# Designing a nanobody against a DUF4440 protein

The target is a DUF4440 domain-containing protein from Bacteroidota, possibly one domain of a longer chain.

Target sequence: MKKVHYFVVIFIMISISGYCQSKQQKEVTAAVELLKRGIVDADKGLLGSITADQLVYGHSNGKVQNKSEFISEILDTKTMDYSSIDLSDQTIQISGNAAVVHCIYSAETISKGAPGHLKIGVMLIWQKQHGAWKLLARQAYKV

Starting nanobody: QVQLQESGGGLVQAGGSLRLSCAASGNIDSLNVMGWYRQAPGKEREFVAAIILSVSTFYADSVKGRFTISRDNAKNTVYLQMNSLKPEDTAVYYCASLRSGYWGQGTQVTVSS

In silico complex, binder last:
Amino acid sequence: MKKVHYFVVIFIMISISGYCQSKQQKEVTAAVELLKRGIVDADKGLLGSITADQLVYGHSNGKVQNKSEFISEILDTKTMDYSSIDLSDQTIQISGNAAVVHCIYSAETISKGAPGHLKIGVMLIWQKQHGAWKLLARQAYKV
Amino acid sequence: QVQLQESGGGLVQAGGSLRLSCAASGNIDSLNVMGWYRQAPGKEREFVAAIILSVSTFYADSVKGRFTISRDNAKNTVYLQMNSLKPEDTAVYYCASLRSGYWGQGTQVTVSS
Repeated sequence: MKKVHYFVVIFIMISISGYCQSKQQKEVTAAVELLKRGIVDADKGLLGSITADQLVYGHSNGKVQNKSEFISEILDTKTMDYSSIDLSDQTIQISGNAAVVHCIYSAETISKGAPGHLKIGVMLIWQKQHGAWKLLARQAYKV
Repeated sequence: QVQLQESGGGLVQAGGSLRLSCAASGNIDSLNVMGWYRQAPGKEREFVAAIILSVSTFYADSVKGRFTISRDNAKNTVYLQMNSLKPEDTAVYYCASLRSGYWGQGTQVTVSS
């Protein structure tokens, strides 16, 4: 009787917790897709809305940008144009209003008219601000 | 497949209000990220607002505090409440499924001074 009762209680608590994490994971997954759309489309308004004002955007070469510098670089499609972005091996860890997304980022690019390919590891830090997940930090690294 | 039908556009005086509706049908996963864009004559289409599921909302700076995006999951309908309208809000407004890239036909909003 006690063992059956403990299994039922644990199962119910796990199910409730799993539902809450699943909903938050869907929200963060959708926010990542929105960011990807903004980059590929060079969409100033969308990028401005999905990023935190305190954004720290680190590149694999050591360059670090703030929000305005990141957006300005994405909008400069003559220097670098992202034609497609594929995110693989994505994992999401959620803790309160923070989410850590880790993935392999593969992009097809046009850089000063020349085709290129970029493959890097990426960590994204998301923060829920006023009910919306905003990108707070991004760091890329060489794989 | 995703089908999007906007309605609720029209002529309104500056300072007035309109509510746009977007009836959506199709694959439910394609409808997780919905948004509104607008295109004024001679200008590029620009971002207005987005909603993730029915919870997280995002706005262009030019419409913050005046426009509200919302969603009724039971009706599978996305709304854009537009208050304090200005002549520069005059445009064709498009509903979009941002994950799948589908667009509606658009609804005209004209704000007279």

The site is largely helical, with a neighboring strand and loops. The binder's CDR loops gather around target Ala30, Leu34 and Ala132. From its framework, Phe47 rests against target Gly45, Leu46 and Ser49, and Tyr37 hydrogen-bonds to target Asp43. Numbering runs sequentially along each chain, without an antibody scheme.

All structures and binding outcomes here are computed, not measured. Each candidate makes swaps in the running best binder, and they carry forward only if it takes over that role.

## Arginine in place of Gly101

Problem: Gly101, in the binder's CDR3, has no steady contact with the target. What does arginine do for binding?

Solution: Improvement, by prediction, and this candidate becomes the running best. Arg101 forms a salt bridge with target Asp41 and lies against target Arg37. The bridge probably outweighs the repulsion between the arginines.

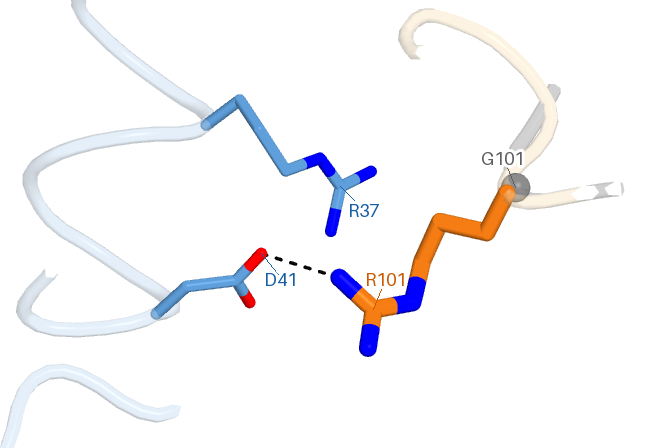
Arginine in place of Gly101 near target Arg37 and Asp41, with the old side chain gray, the new one orange and target residues blue. Only one of the repeated predictions is pictured each time, with dashes for its possible hydrogen bonds; the text goes by what most predictions agree on, which may be fewer bonds.

## Glutamate in place of Leu53

Problem: Leu53, in CDR2, only grazes target Lys26 and Glu27. With glutamate, is binding up, down or flat?

Solution: About flat, as modelled, so leucine stays. Glu53 finds no lasting partner, suggesting that this position contributes little.

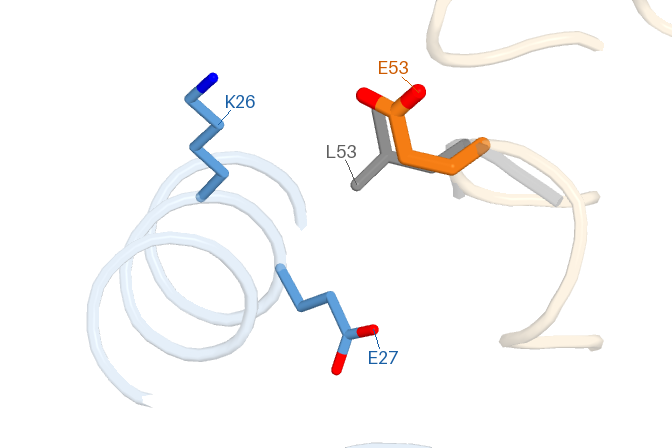
Glutamate in place of Leu53, with target Lys26 and Glu27.

## Methionine in place of Phe58

Problem: Phe58, in CDR2, nestles among target Leu34, Ser49, Ile50, Ala132 and Lys134. Would a methionine version beat the running best?

Solution: Probably not; it is predicted to fall far short. Met58 loses target Ala132 and Lys134, and binder Ser56 also slips off Ala132. A flexible chain seems a poor substitute for a broad, flat ring.

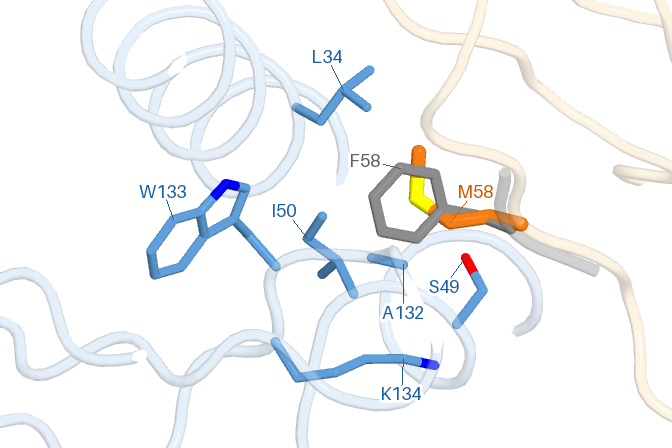
Methionine in place of Phe58, with target Leu34, Ser49, Ile50, Ala132 and Lys134.

## Tyrosine in place of Ile52

Problem: Ile52, in CDR2, sits against target Ala30 and Ala31. Should this swap worry us?

Solution: Yes, predicted binding worsens sharply. Tyr52 trades target Ala31 for Lys26, while binder Ser56 loses target Ala132 and its hydrogen bond to the Gly131 backbone. The ring is probably too bulky to let the loop settle against the helix.

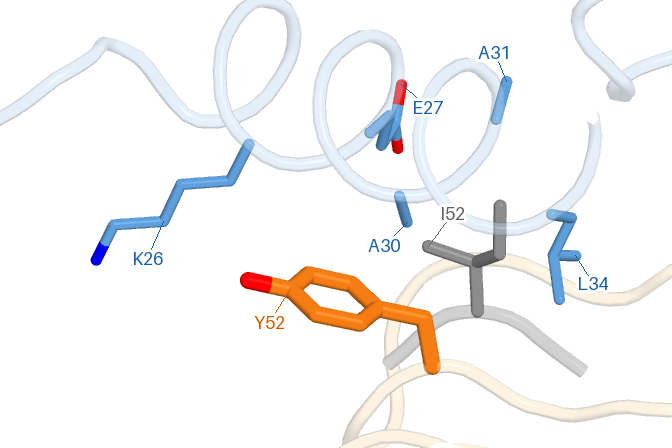
Tyrosine in place of Ile52, with target Lys26, Ala30 and Ala31.

## Phenylalanine in place of Ile52 and Ser56, valine in place of Leu53

Problem: Ile52 meets target Ala30 and Ala31, Leu53 skims Lys26 and Glu27, and Ser56 holds Gly131 and Ala132. What do these swaps do to binding?

Solution: They are predicted to impair it severely. No reliable binding arrangement emerges. Two new rings may crowd CDR2, but no single swap can be blamed.

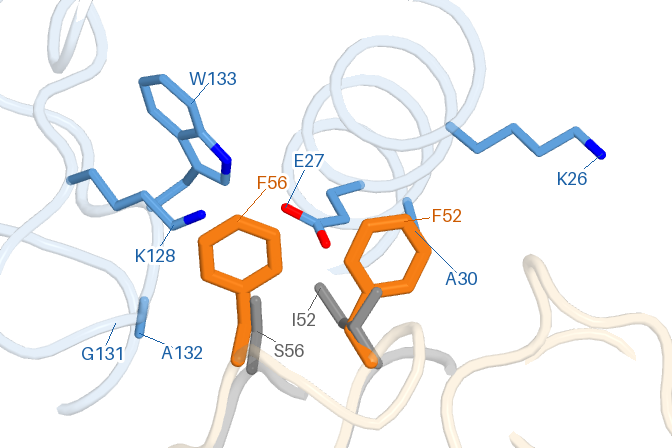
Phenylalanine in place of Ile52 and Ser56, laid onto the earlier pose, with target Glu27, Ala30, Gly131 and Ala132.

## Isoleucine in place of Thr57

Problem: Thr57, in CDR2, just brushes target Ala132. Could isoleucine boost binding?

Solution: No, computed binding falls. Ile57 makes the same faint contact, so the interface offers no explanation.

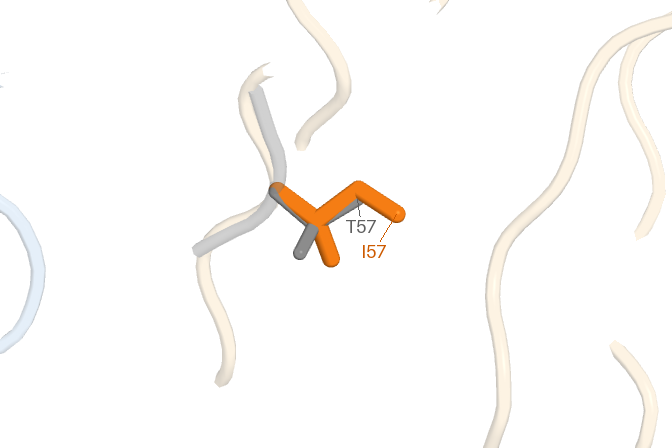
Isoleucine in place of Thr57, with no target residue near enough to draw.

## Lysine in place of Ile52, histidine in place of Tyr59, aspartate in place of Leu98

Problem: Ile52 covers target Ala30 and Ala31, and Tyr59 grazes Ser49. Leu98, in CDR3, leans on target Leu34 and hydrogen-bonds through its backbone to Arg37. What verdict sums up the effect?

Solution: Decline, and a steep one in the prediction. The candidate has no dependable docking position. Putting two charges against nonpolar surface is a plausible cause, though the swaps cannot be separated.

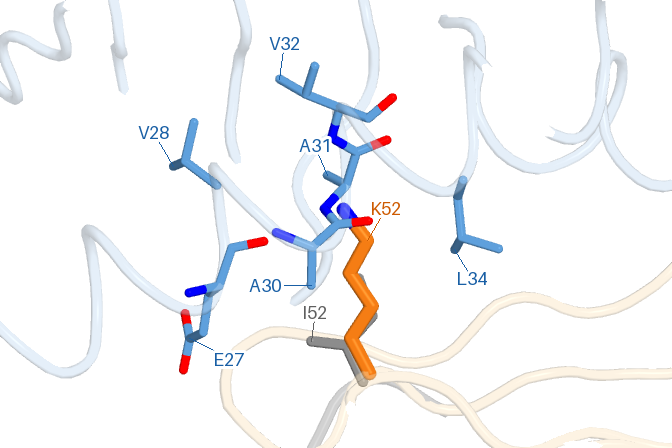
Lysine in place of Ile52, laid onto the earlier pose, with target Ala30, Ala31 and Leu34.

## Arginine in place of Phe58

Problem: Phe58 spans target Leu34, Ser49, Ile50, Ala132 and Lys134. Does arginine send binding up, down or nowhere?

Solution: Far down, as modelled. Arg58 hydrogen-bonds to the backbone of target Trp133 but gives up Leu34 and Lys134, and neighboring contacts loosen. Its charge likely suits neither the greasy surface nor the nearby lysine.

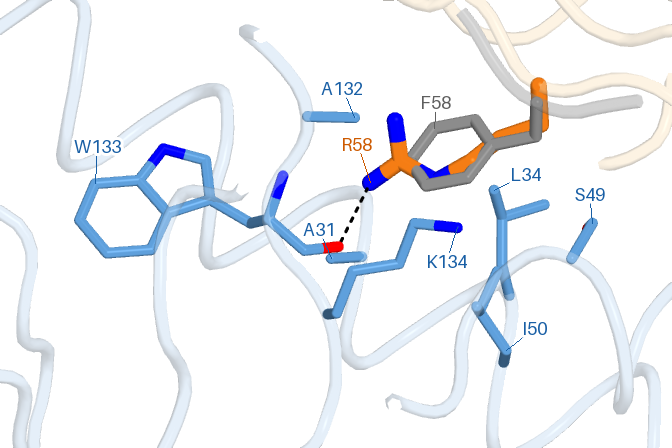
Arginine in place of Phe58, with target Leu34, Trp133 and Lys134.

## Tyrosine in place of Phe58

Problem: The Phe58 ring fills the space between target Leu34, Ser49, Ile50, Ala132 and Lys134. If built, would a tyrosine version outdo the running best?

Solution: Most likely, yes. It is predicted to bind better and becomes the running best. Tyr58 keeps all of that packing and adds a hydrogen bond to the backbone of target Trp133. The hydroxyl apparently reaches a partner without displacing the ring.

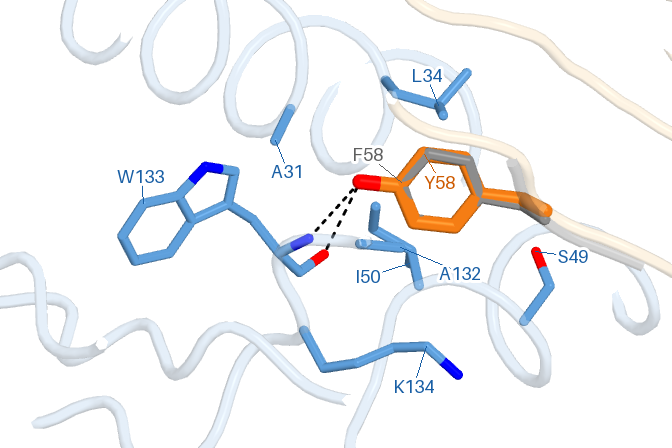
Tyrosine in place of Phe58, with target Leu34, Ile50, Trp133 and Lys134.

## Tryptophan in place of Tyr58

Problem: Tyr58 combines that packing with the bond to target Trp133. Is tryptophan cause for concern?

Solution: Yes, expected binding drops sharply. Trp58 keeps the bond but loses target Lys134, while binder Ile52 leaves target Ala31 and binder Ser56 leaves Ala132. The larger ring may push CDR2 out of position.

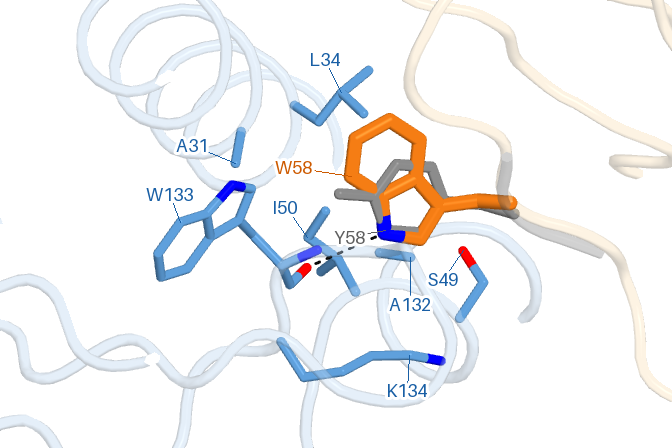
Tryptophan in place of Tyr58, with target Ala31, Ala132, Trp133 and Lys134.

## Threonine in place of Ile52, glycine in place of Ser54, leucine in place of Arg99

Problem: Ile52 rests on target Ala30 and Ala31, Ser54 has no steady partner, and Arg99, in CDR3, skims target Arg37. How does binding respond?

Solution: It strengthens in the prediction, giving a new running best. Binder Thr52, the Gly54 backbone and the unchanged Ser56 all hydrogen-bond to target Glu27. Leu99 settles against target Glu33 and Leu34, and binder Val33 shifts from target Ala30 to Leu34. Both the polar network and the added packing could help, so the credit stays with the group.

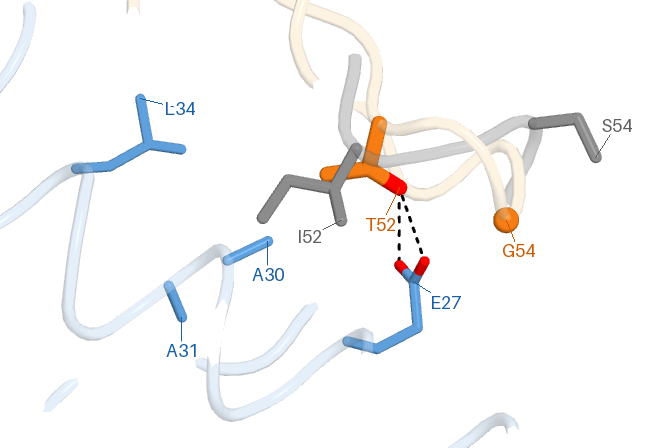
Threonine in place of Ile52 and glycine in place of Ser54, with target Glu27, Ala30 and Ala31.

## Arginine in place of Gly54, valine in place of Tyr58, phenylalanine in place of Tyr59

Problem: Gly54 bonds to target Glu27, Tyr58 lies between Leu34 and Lys134, and Tyr59 brushes Ser49. Could these swaps boost binding?

Solution: No, modelled binding is much weaker. The nanobody docks differently, with Arg54 on target Val56, Val58 on target Ala98, Ile125 and Gln127, and Phe59 grazing target Ser95 and Ala98. Together, the swaps probably remove too much of what held the original arrangement.

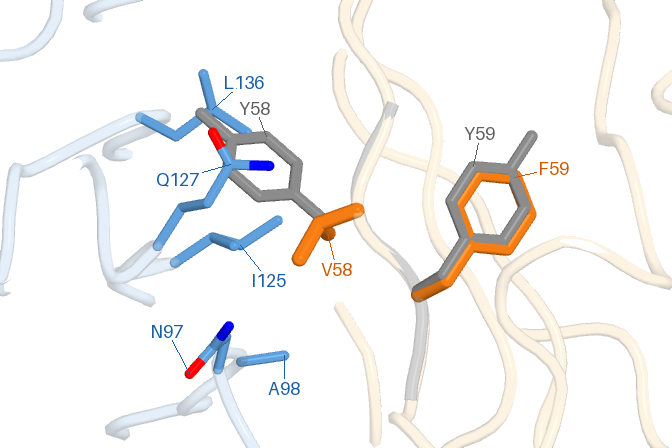
Valine in place of Tyr58 and phenylalanine in place of Tyr59, with the old binder laid onto the new pose near target Ala98, Ile125 and Gln127.

## Arginine in place of Tyr58

Problem: Tyr58 contacts target Leu34, Ser49, Ile50, Ala132 and Lys134, and bonds to Trp133. What follows from arginine?

Solution: Decline, predicted to be large. Arg58 hydrogen-bonds to the backbones of both target Ser49 and Trp133, yet loses Lys134. Extra hydrogen bonds apparently cannot replace a well-fitted ring.

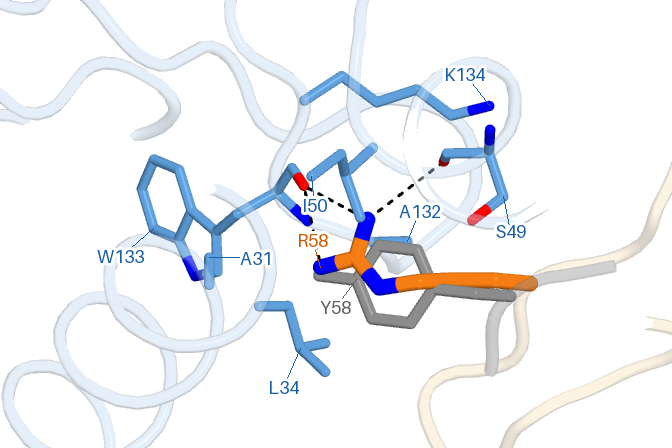
Arginine in place of Tyr58, with target Ser49, Trp133 and Lys134.

## Aspartate in place of Val33, threonine in place of Ser56, leucine in place of Tyr58

Problem: Val33, in CDR1, touches target Leu34. Ser56 bonds to target Glu27 and Gly131, and Tyr58 reaches from Leu34 to Lys134. Is binding up, down or flat?

Solution: Well down, by computation. Asp33 hardly meets the target, Thr56 retains only target Ala132, and Leu58 only Ser49 and Ile50. The hydrogen bonds to target Glu27 vanish too. With losses this widespread, any of the swaps could contribute.

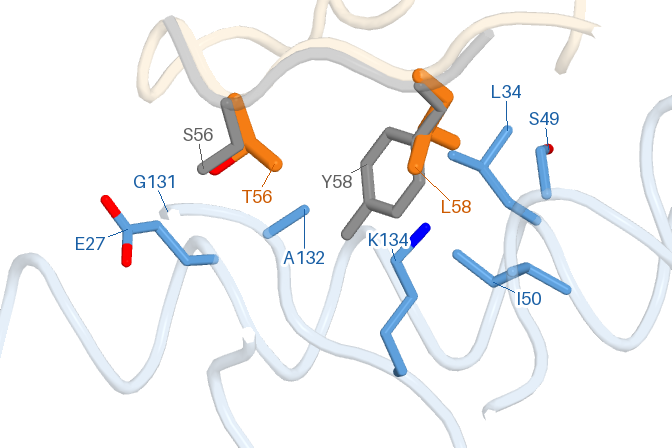
Threonine in place of Ser56 and leucine in place of Tyr58, with target Glu27, Ser49, Ile50 and Ala132.

## Tryptophan in place of Val33, isoleucine in place of Leu99, methionine in place of Arg101

Problem: Val33 meets target Leu34, Leu99 covers Glu33 and Leu34, and Arg101 pairs with Asp41. Would this candidate beat the running best?

Solution: Probably not; its predicted binding is far weaker. Trp33 gains packing and a hydrogen bond at target Ala30. However, Ile99 trades its packing for a backbone bond to target Arg37, and Met101 cannot form the salt bridge. The combined losses seem to outweigh the gains.

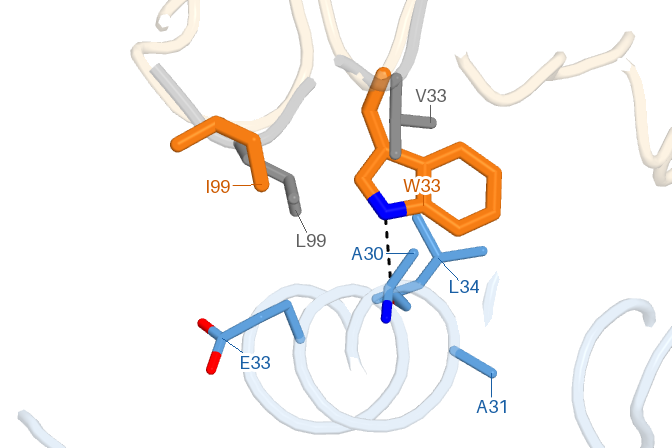
Tryptophan in place of Val33 and isoleucine in place of Leu99, with target Ala30, Glu33 and Leu34.

## Proline in place of Leu98

Problem: Leu98 leans on target Leu34. Should we be uneasy about proline here?

Solution: No, modelled binding hardly moves, and leucine stays. Pro98 only skims target Leu34 and Arg37. The old contact may be dispensable because other binder residues also cover Leu34.

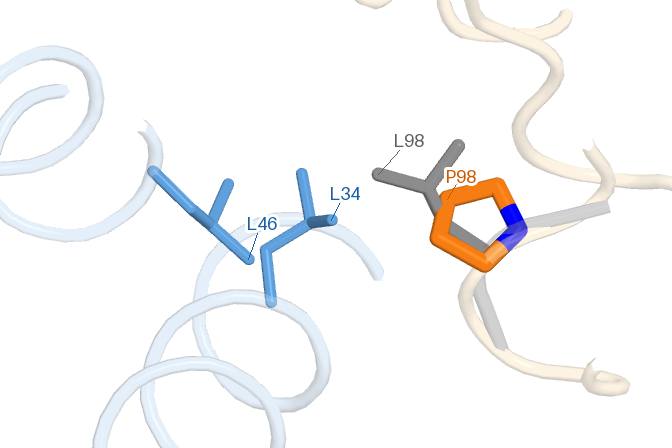
Proline in place of Leu98, with target Leu34 and Leu46.

## Phenylalanine in place of Leu99

Problem: Leu99 lies against target Glu33 and Leu34. What does phenylalanine do to binding?

Solution: It leaves predicted binding about unchanged, so Leu99 remains. Phe99 additionally reaches target Ala30, but binder Leu98 comes off target Leu34. The gain and loss may cancel.

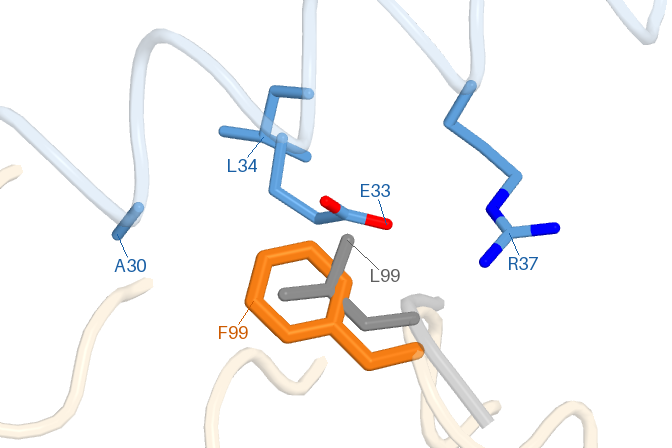
Phenylalanine in place of Leu99, with target Ala30, Glu33 and Leu34.

## Alanine in place of Val33, aspartate in place of Gly54, glycine in place of Arg101

Problem: Val33 touches target Leu34, Gly54 bonds to Glu27, and Arg101 bridges to Asp41. Could this set strengthen binding?

Solution: No, binding is expected to weaken. Ala33 scarcely reaches target Leu34, and the salt bridge is gone. Asp54 sits against target Glu27, whose hydrogen bonds to CDR2 disappear. Repulsion between the acids may contribute, but its share is unknown.

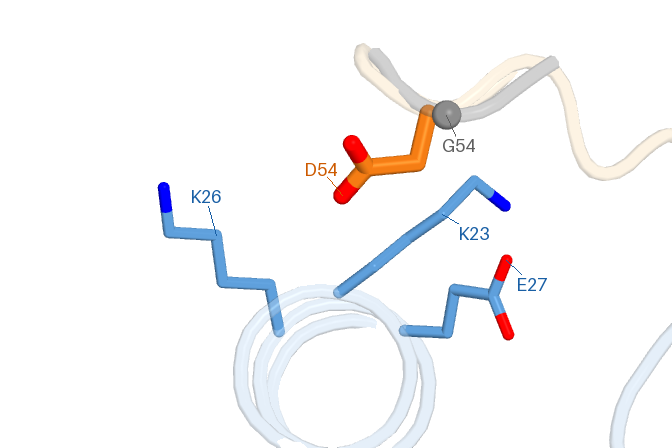
Aspartate in place of Gly54, with target Lys23, Lys26 and Glu27.

## What this target wants

The best design overall carries Thr52, Gly54, Tyr58, Leu99 and Arg101. It is predicted to bind far better than the start, with a confidently modelled interface.

Final sequence: QVQLQESGGGLVQAGGSLRLSCAASGNIDSLNVMGWYRQAPGKEREFVAAITLGVSTYYADSVKGRFTISRDNAKNTVYLQMNSLKPEDTAVYYCASLLSRYWGQGTQVTVSS

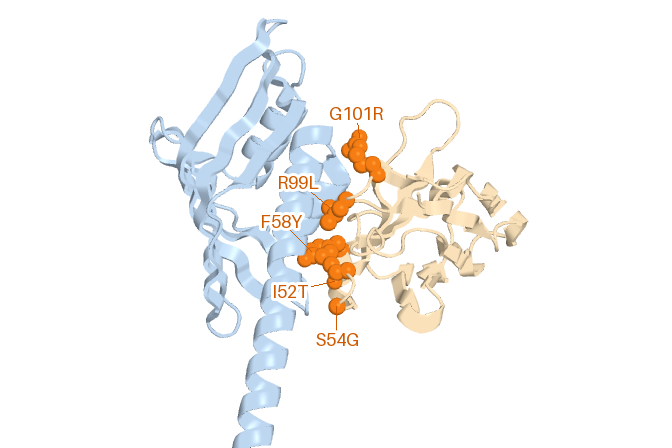
The final complex, with the target pale blue, the binder pale orange and the changed side chains as orange spheres.

The predictions favor tyrosine at binder position 58, where its ring fits among target Leu34, Ile50 and Lys134 and its hydroxyl can reach the Trp133 backbone. Phenylalanine comes next. They also favor arginine at 101, facing target Asp41.

Around target Glu27, the favored design offers small hydrogen-bond donors: Thr52, the Gly54 backbone and Ser56. Over target Leu34, it places nonpolar Val33 and Leu99. Support for these choices comes mostly from grouped swaps. Framework Tyr37 and Phe47 keep their contacts but remain untested.

Binder positions 53 and 98 tolerate glutamate and proline, respectively, and 99 accepts phenylalanine. The predictions argue against methionine, arginine or tryptophan at 58, a bulky ring at 52 and isoleucine at 57. More tentatively, they discourage new charges against the nonpolar patch around target Leu34 and an acid beside target Glu27.